User: The target is Protein UNUSUAL FLORAL ORGANS from Pentapetalae, possibly just one domain, and the site spans several strands and loops.

Target sequence: MVHVEGRFYCMNYSPFSVLGYDISINQWSKIQAPMRRFLRSPSLVESRGKLLLVAAVEKSKLNVPRSLRLWALQECGSMWVEIERMPQQLYNQFAEVESGHGFNCVAHGEFVVILIKGSDKALLLDFIGKRWVWIPACPYINNGGCGGRREDGVDELHGFAYEPRLAIPITALLEQLTLPFNSFTA

Starting binder, the first baseline: SREEIREIIRELDAAIYRVQRILNRYYERFEPLMKAGKLPKRIERIIDRLYEILDELQEARLQLVRRLQ

Co-folded model of the target and the binder:
């Protein structure tokens, strides 16, 4: 569940929609998701005071480009505007890595991290810097095999990146990158 | 000019809003048939075309916003 300016939001999967709870008036509301049933792996995150929905759009029934998209819920509370679209060349790379397994997202400030399920790979989106960067593979994942530190969460890196005060600061990761060879313009 | 771009973005926002409302009305009207697997092909095609229009409007808006940044 995601909190934005006095409202809580969560995904509803039956049918697929977004549920909002307004604390000040103690009321629930139902918000239709952008693109509705054509989304894959939808995630809700907060970024800079806005509710974002991050998902892939599938081409199976629509004549639209397959891509990962980010939508922001507008102040009216019922309109979605697409604020970012993964560049097609990067999406082709992402789709090969993700291979239909899905992804989820975490966000803090101007950064969104896209965590690929079943993989140690992740993508960073910097809204202010307007770039996408592959986060380097963690050298400490799988070094001792599966029996080493499963409960300590190295193989489950995505769970630790969710807590902003416990997570490695995204700026520290960016400062470790000397050249963004895998960077793409947003 | 930047102000001309902002005005076009506002017009795109209005169009995006209207298309999203039209889609909501189609879903309210036809949801029972969708759940039963009996949605007429003509209606399905209209809904699909509206999503394609919405995607084009969103892309156009995004490109203009990027030009302001």
């Amino acid at each position: 569940m995601v909190h934005v300016e006095g409202r809580f939001y969560c995904m509803n999967y039956s049918p697929f929609s977004v549920l909002g709870y307004d604390i000040s008036i103690n009321q629930w509301s139902k918000i239709q998701a952008p693109m509705r049933r054509f989304l894959r792996s939808p995630s809700l995150v907060e970024s800079r005071g806005k509710l974002l929905l991050v998902a892939a759009v599938e081409k199976s029934k629509l004549n639209v480009p397959r891509s990962l998209r980010l939508w922001a819920l507008q102040e009216c509370g019922s309109m979605w505007v697409e604020i970012e679209r993964m560049p097609q060349q990067l999406y082709n790379q992402f789709a090969e890595v993700e291979s239909g397994h899905g992804f989820n997202c975490v966000a803090h400030g101007e950064f969104v991290v896209i965590l690929i399920k079943g993989s140690d790979k992740a993508l960073l989106l910097d809204f202010i810097g307007k770039r996408w960067v592959w986060i380097p593979a963690c050298p400490y994942i799988n070094n001792g095999g599966c029996g080493g530190r499963r409960e300590d969460g190295v193989d489950e890196l995505h769970g630790f990146a969710y807590e902003p005060r416990l997570a490695i600061p995204i700026t520290a990761l960016l400062e470790q990158l000397t050249l963004p060879f895998n960077s793409f313009t947003a | 000019s930047r102000e001309e771009i902002r005005e076009i973005i506002r017009e795109l926002d209005a169009a995006i809003y209207r298309v999203q409302r039209i889609l909501n009305r189609y879903y309210e009207r036809f949801e029972p048939l969708m759940k039963a697997g009996k949605l007429p092909k003509r209606i399905e095609r209209i809904i699909d075309r509206l999503y394609e229009i919405l995607d084009e409007l969103q892309e156009a808006r995004l490109q203009l916003v990027r030009r302001l940044q």

Where does this minibinder sit?

Reply: Its first helix meets the target's M79, W80, R36 and R37. Its second runs from target loops around F38 and V64 to the strand carrying V81 through R85. All structures and binding outcomes here are computational estimates, and none has been measured.

User: Tighter or looser binding after the binder mutations Y27K and Y51S?

Reply: Far looser, by prediction. Binder Y27 touches the target's R36 and R37, while Y51 rests against target M35, R36, F38 and L62. The variant has no reliable pose. Plausibly, lysine repels the arginines and serine leaves a hollow.

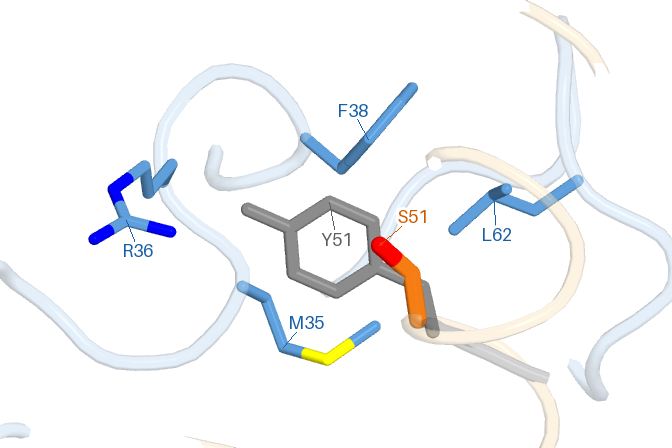
Y51S is overlaid on the earlier design's pose near target M35, R36, F38 and L62, with the old side chain gray, the new orange and target residues blue. Here and below, any dashes link polar atoms that lie close in one sampled model; the text follows the consensus of the predictions, so the two can differ.

User: Do Y27F, D55E and L62N make the baseline stick better?

Reply: No, predicted binding is much worse. Binder F27 loses the hydrogen bond to target R37. E55 keeps its salt bridges to target R69 and R85 but shifts from V64 to P65. Polar N62 trades packing on target I83 and E84 for a hydrogen bond to E82, perhaps a poor exchange.

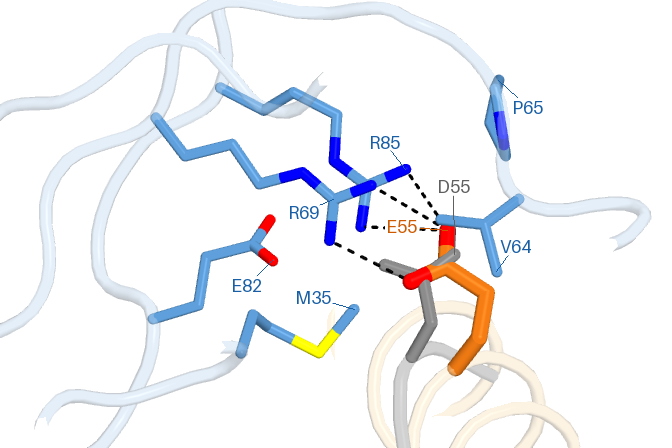
D55E is shown with target V64, P65, R69 and R85.

User: Would D13E, I16T and N24H change binding?

Reply: Essentially no, as modelled. Binder positions 13 and 16 leave target M79, with E13 reaching V81. H24 gives up a hydrogen bond to target R36 but lies against Q32, S78 and M79, which may compensate.

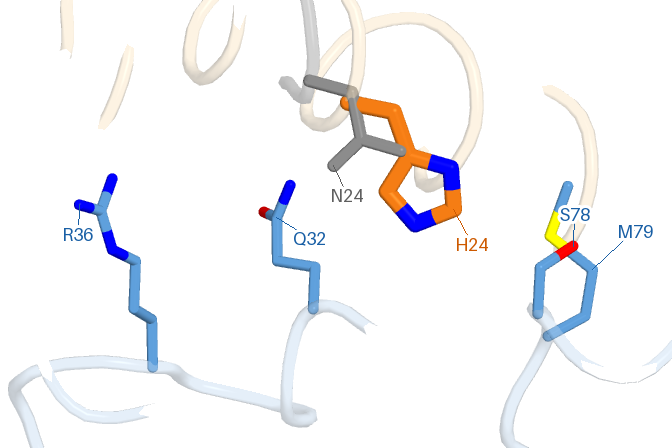
N24H is shown with target Q32, R36, S78 and M79.

User: Does the Q20K, E52D, D55E variant bind more tightly than the baseline?

Reply: No, far less tightly in the prediction. In the baseline, binder Q20 and E52 hydrogen-bond to the target backbone at W80 and N63, and D55 pairs with two target arginines. Altered side-chain lengths could disrupt these, but no dependable pose emerges to check.

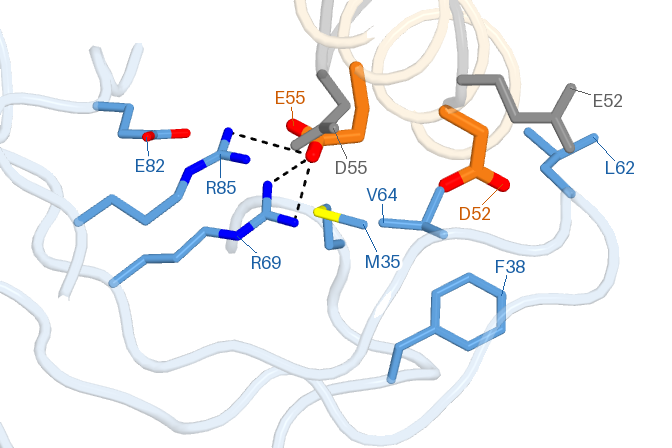
D55E and E52D are shown with target L62, V64, R69 and R85.

User: Tighter or looser with L23I and R61K?

Reply: Looser, as computed. Binder position 23 only grazes target R36 either way. The shorter lysine at binder position 61 nearly loses target V81, and binder Q20's hydrogen bond to the W80 backbone disappears, suggesting a poorer hold on that strand.

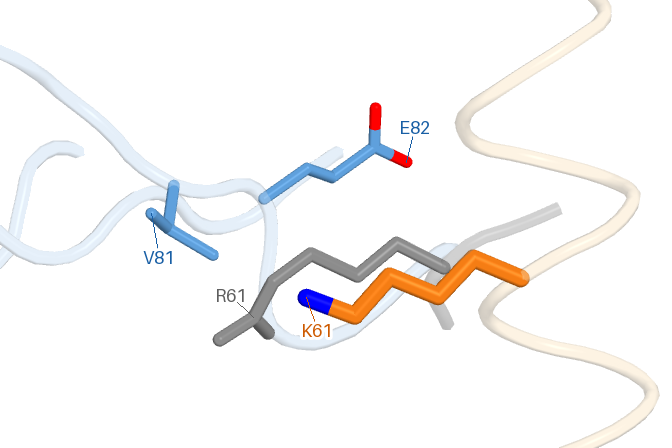
R61K is shown with target V81 and E82.

User: Do Y17F, L62F and R66E improve binding?

Reply: No, they worsen predicted binding. Binder F17 stays on target M79, but bulky F62 keeps only I83, losing E84. Reversing the charge at binder position 66 swaps a salt bridge to target E84 for one to K130. Losing both E84 contacts may be the cost.

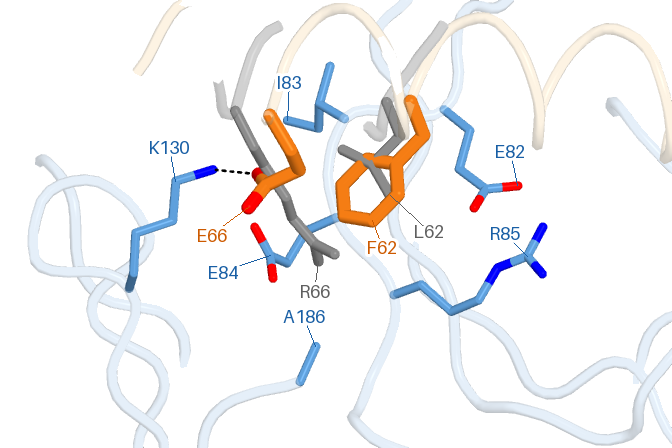
L62F and R66E are shown with target I83, E84 and K130.

User: Would D55A, Q58Y and Q69R make any difference?

Reply: Yes, binding is expected to weaken. Binder Y58 adds packing on target M35 and W71 but loses the hydrogen bond to E82's backbone, and the new arginine pairs with target E84. Alanine forfeits D55's salt bridges to target R69 and R85, which may outweigh the gains.

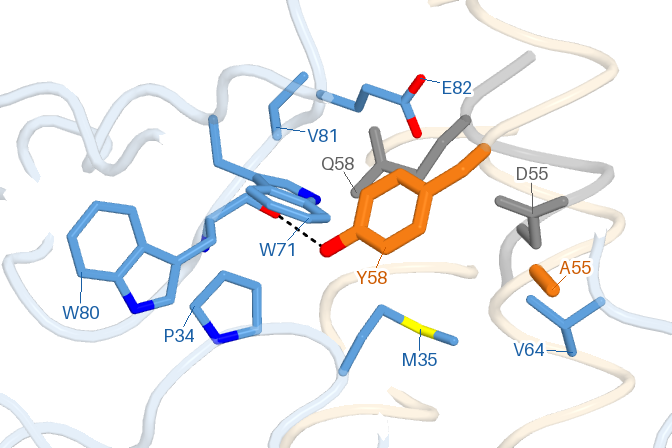
Q58Y and D55A are shown with target M35, V64, W71 and E82.

User: Does the N24D, Q58L variant bind more tightly?

Reply: No, about as tightly, by prediction. Binder D24 moves from target R36 to Q32. L58 keeps target V81 but cannot hydrogen-bond to the W80 and E82 backbone. Binder R21 gains a bond to target S78's backbone, possibly offsetting that.

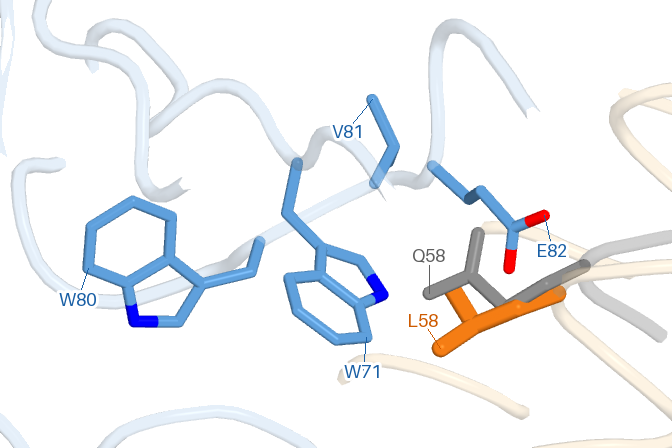
Q58L is shown with target W80, V81 and E82.

User: Tighter or looser after Y17F, Y27N and D48N?

Reply: Tighter, as modelled, so this becomes the baseline. Binder F17 now covers target Q74 and V81 as well as M79. N27 hydrogen-bonds to target Q32 and R36, where tyrosine bonded to R37. N48 replaces a salt bridge to target R37 with a hydrogen bond. Neutral amides seem to suit this polar loop, though the three mutations cannot be credited separately.

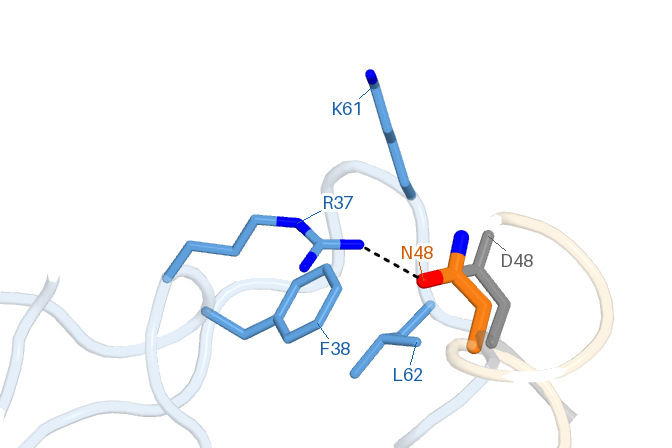
D48N is shown with target R37, F38, K61 and L62.

User: Do D13T and L54D make the new baseline stick better?

Reply: Yes, predicted binding improves, and both are carried forward. Binder position 13 has no stable contact before or after, and position 54 loses a faint touch on target P34. The contacts don't explain this gain.

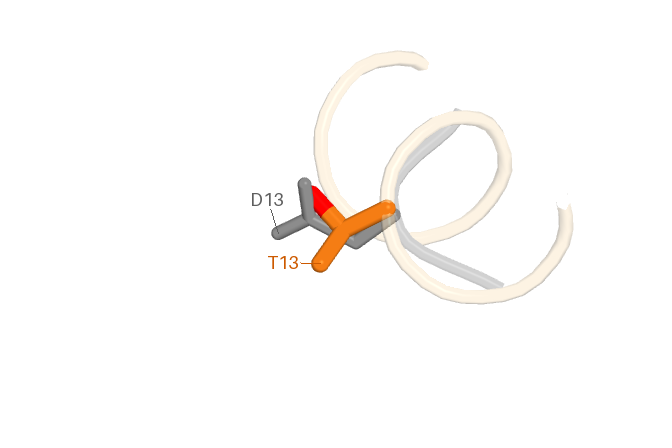
D13T is shown, with no target residue close enough to draw.

User: Would F17Y, R21L and E59L alter binding?

Reply: Not appreciably, in the prediction. Binder Y17's hydroxyl bonds to target Q74, but its V81 contact goes. L21 lies on target M79 as arginine did. L59 still leans on target R85 without the salt bridge, which thus appears dispensable here.

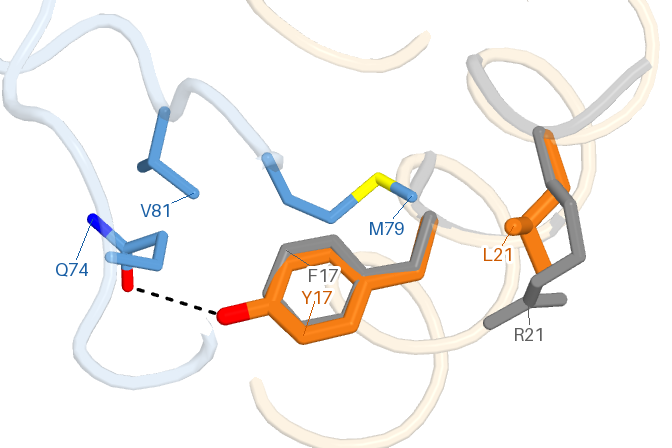
F17Y and R21L are shown with target Q74, M79 and V81.

User: Does the R21K, N27D, L62P variant bind more tightly?

Reply: No, less tightly, as computed. Binder K21 keeps target M79, while D27 gains a salt bridge to R36 but loses Q32. Proline, which tends to distort helices, gives up target I83 and E84, and binder R66's bridge to E84 vanishes too. That end may be coming loose.

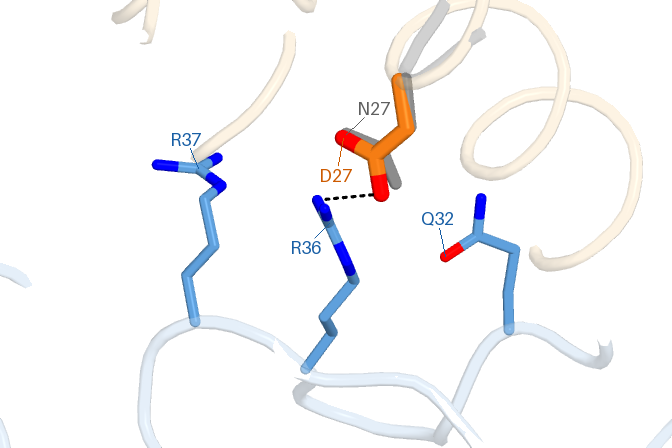
N27D is shown with target Q32, R36 and R37.

User: Tighter or looser with F17Y, L23V and K35I?

Reply: Neither, really, by prediction. Binder Y17 again trades target V81 for a hydrogen bond to Q74, and position 23 still just brushes Q32. I35 settles against target P15, while binder N27 loses its bond to R36, so small changes may cancel.

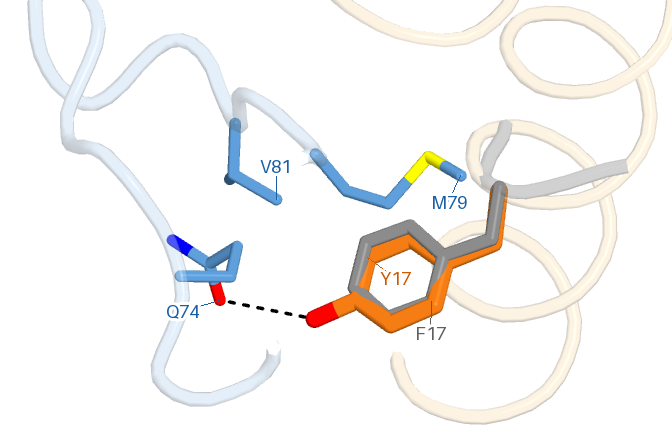
F17Y is shown with target Q74, M79 and V81.

User: Do E44D and E52M improve binding?

Reply: No, modelled binding stays roughly level. Binder D44 switches its salt bridge from target K61 to R37. M52 loses the hydrogen bond to target N63's backbone but keeps L62 and V64, nonpolar neighbours that should suit methionine.

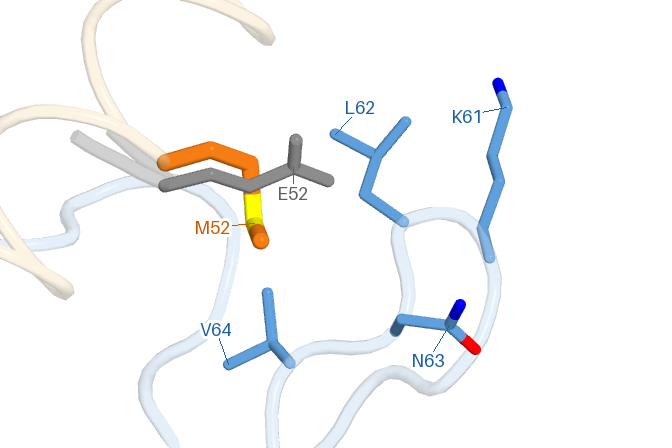
E52M is shown with target K61, L62, N63 and V64.

User: Would F17Y, R25A and E52M shift binding?

Reply: Hardly, as predicted. Binder Y17 bonds to target Q74 in place of touching V81, and M52 again drops N63 while holding L62 and V64. Binder position 25 has no lasting contact with either side chain.

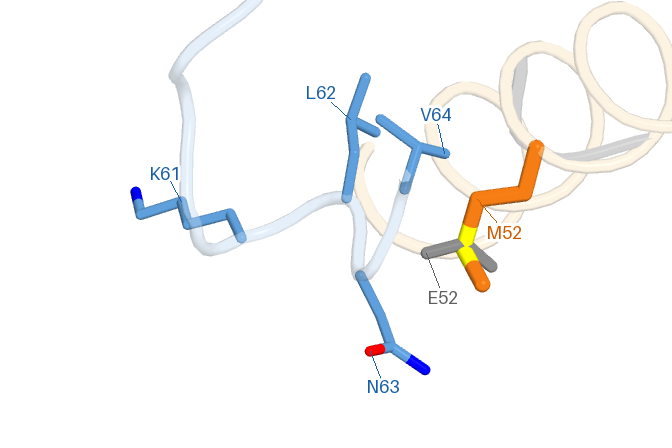
E52M is shown with target L62, N63 and V64.

User: Does the N48Y, Y51M variant bind more tightly?

Reply: No, it is predicted to bind about as tightly. Binder Y48 exchanges the hydrogen bond to target R37 for packing across F38, K61 and L62. M51 keeps tyrosine's contacts with target M35, F38 and L62 and adds R36, so a ring seems unnecessary here.

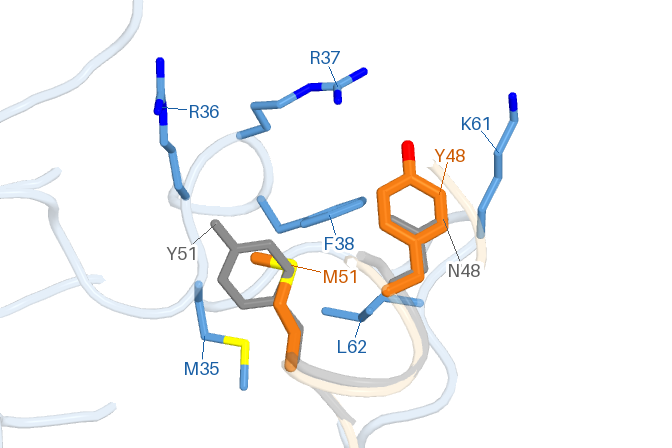
Y51M and N48Y are shown with target M35, R36, R37, F38, K61 and L62.

User: Which design is best overall, and what does this target want?

Reply: The best predicted binder carries D13T, Y17F, Y27N, D48N and L54D, and has a confidently modelled interface.

Final sequence: SREEIREIIRELTAAIFRVQRILNRYNERFEPLMKAGKLPKRIERIINRLYEIDDELQEARLQLVRRLQ

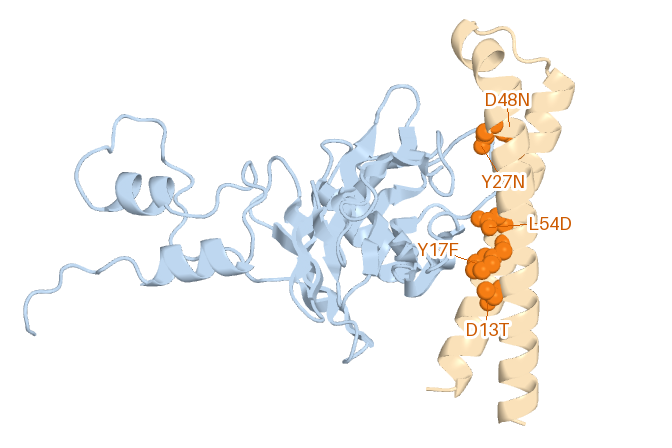
The final complex has the target pale blue, the binder pale orange and side chains changed from the start as orange spheres.

Every trial combines mutations, so preferences at single positions are inferences. On the binder's first helix, the predictions favor an aromatic at 17 over target M79, Q20 against the W80 backbone, and asparagine at 27 between Q32 and R36.

On the second, they favor asparagine at 48 beside target R37, though tyrosine is tolerated, and a large, mostly nonpolar side chain at 51 against M35 and F38. They also favor keeping binder D55 between target R69 and R85, R61 on V81, leucine at 62 on I83, and R66 paired with E84. Binder positions 52, 58 and 59 tolerate nonpolar replacements that preserve packing.

The predictions argue against pairing lysine at binder position 27 with serine at 51, lengthening or removing the acid at 55, and putting asparagine, phenylalanine or proline at 62.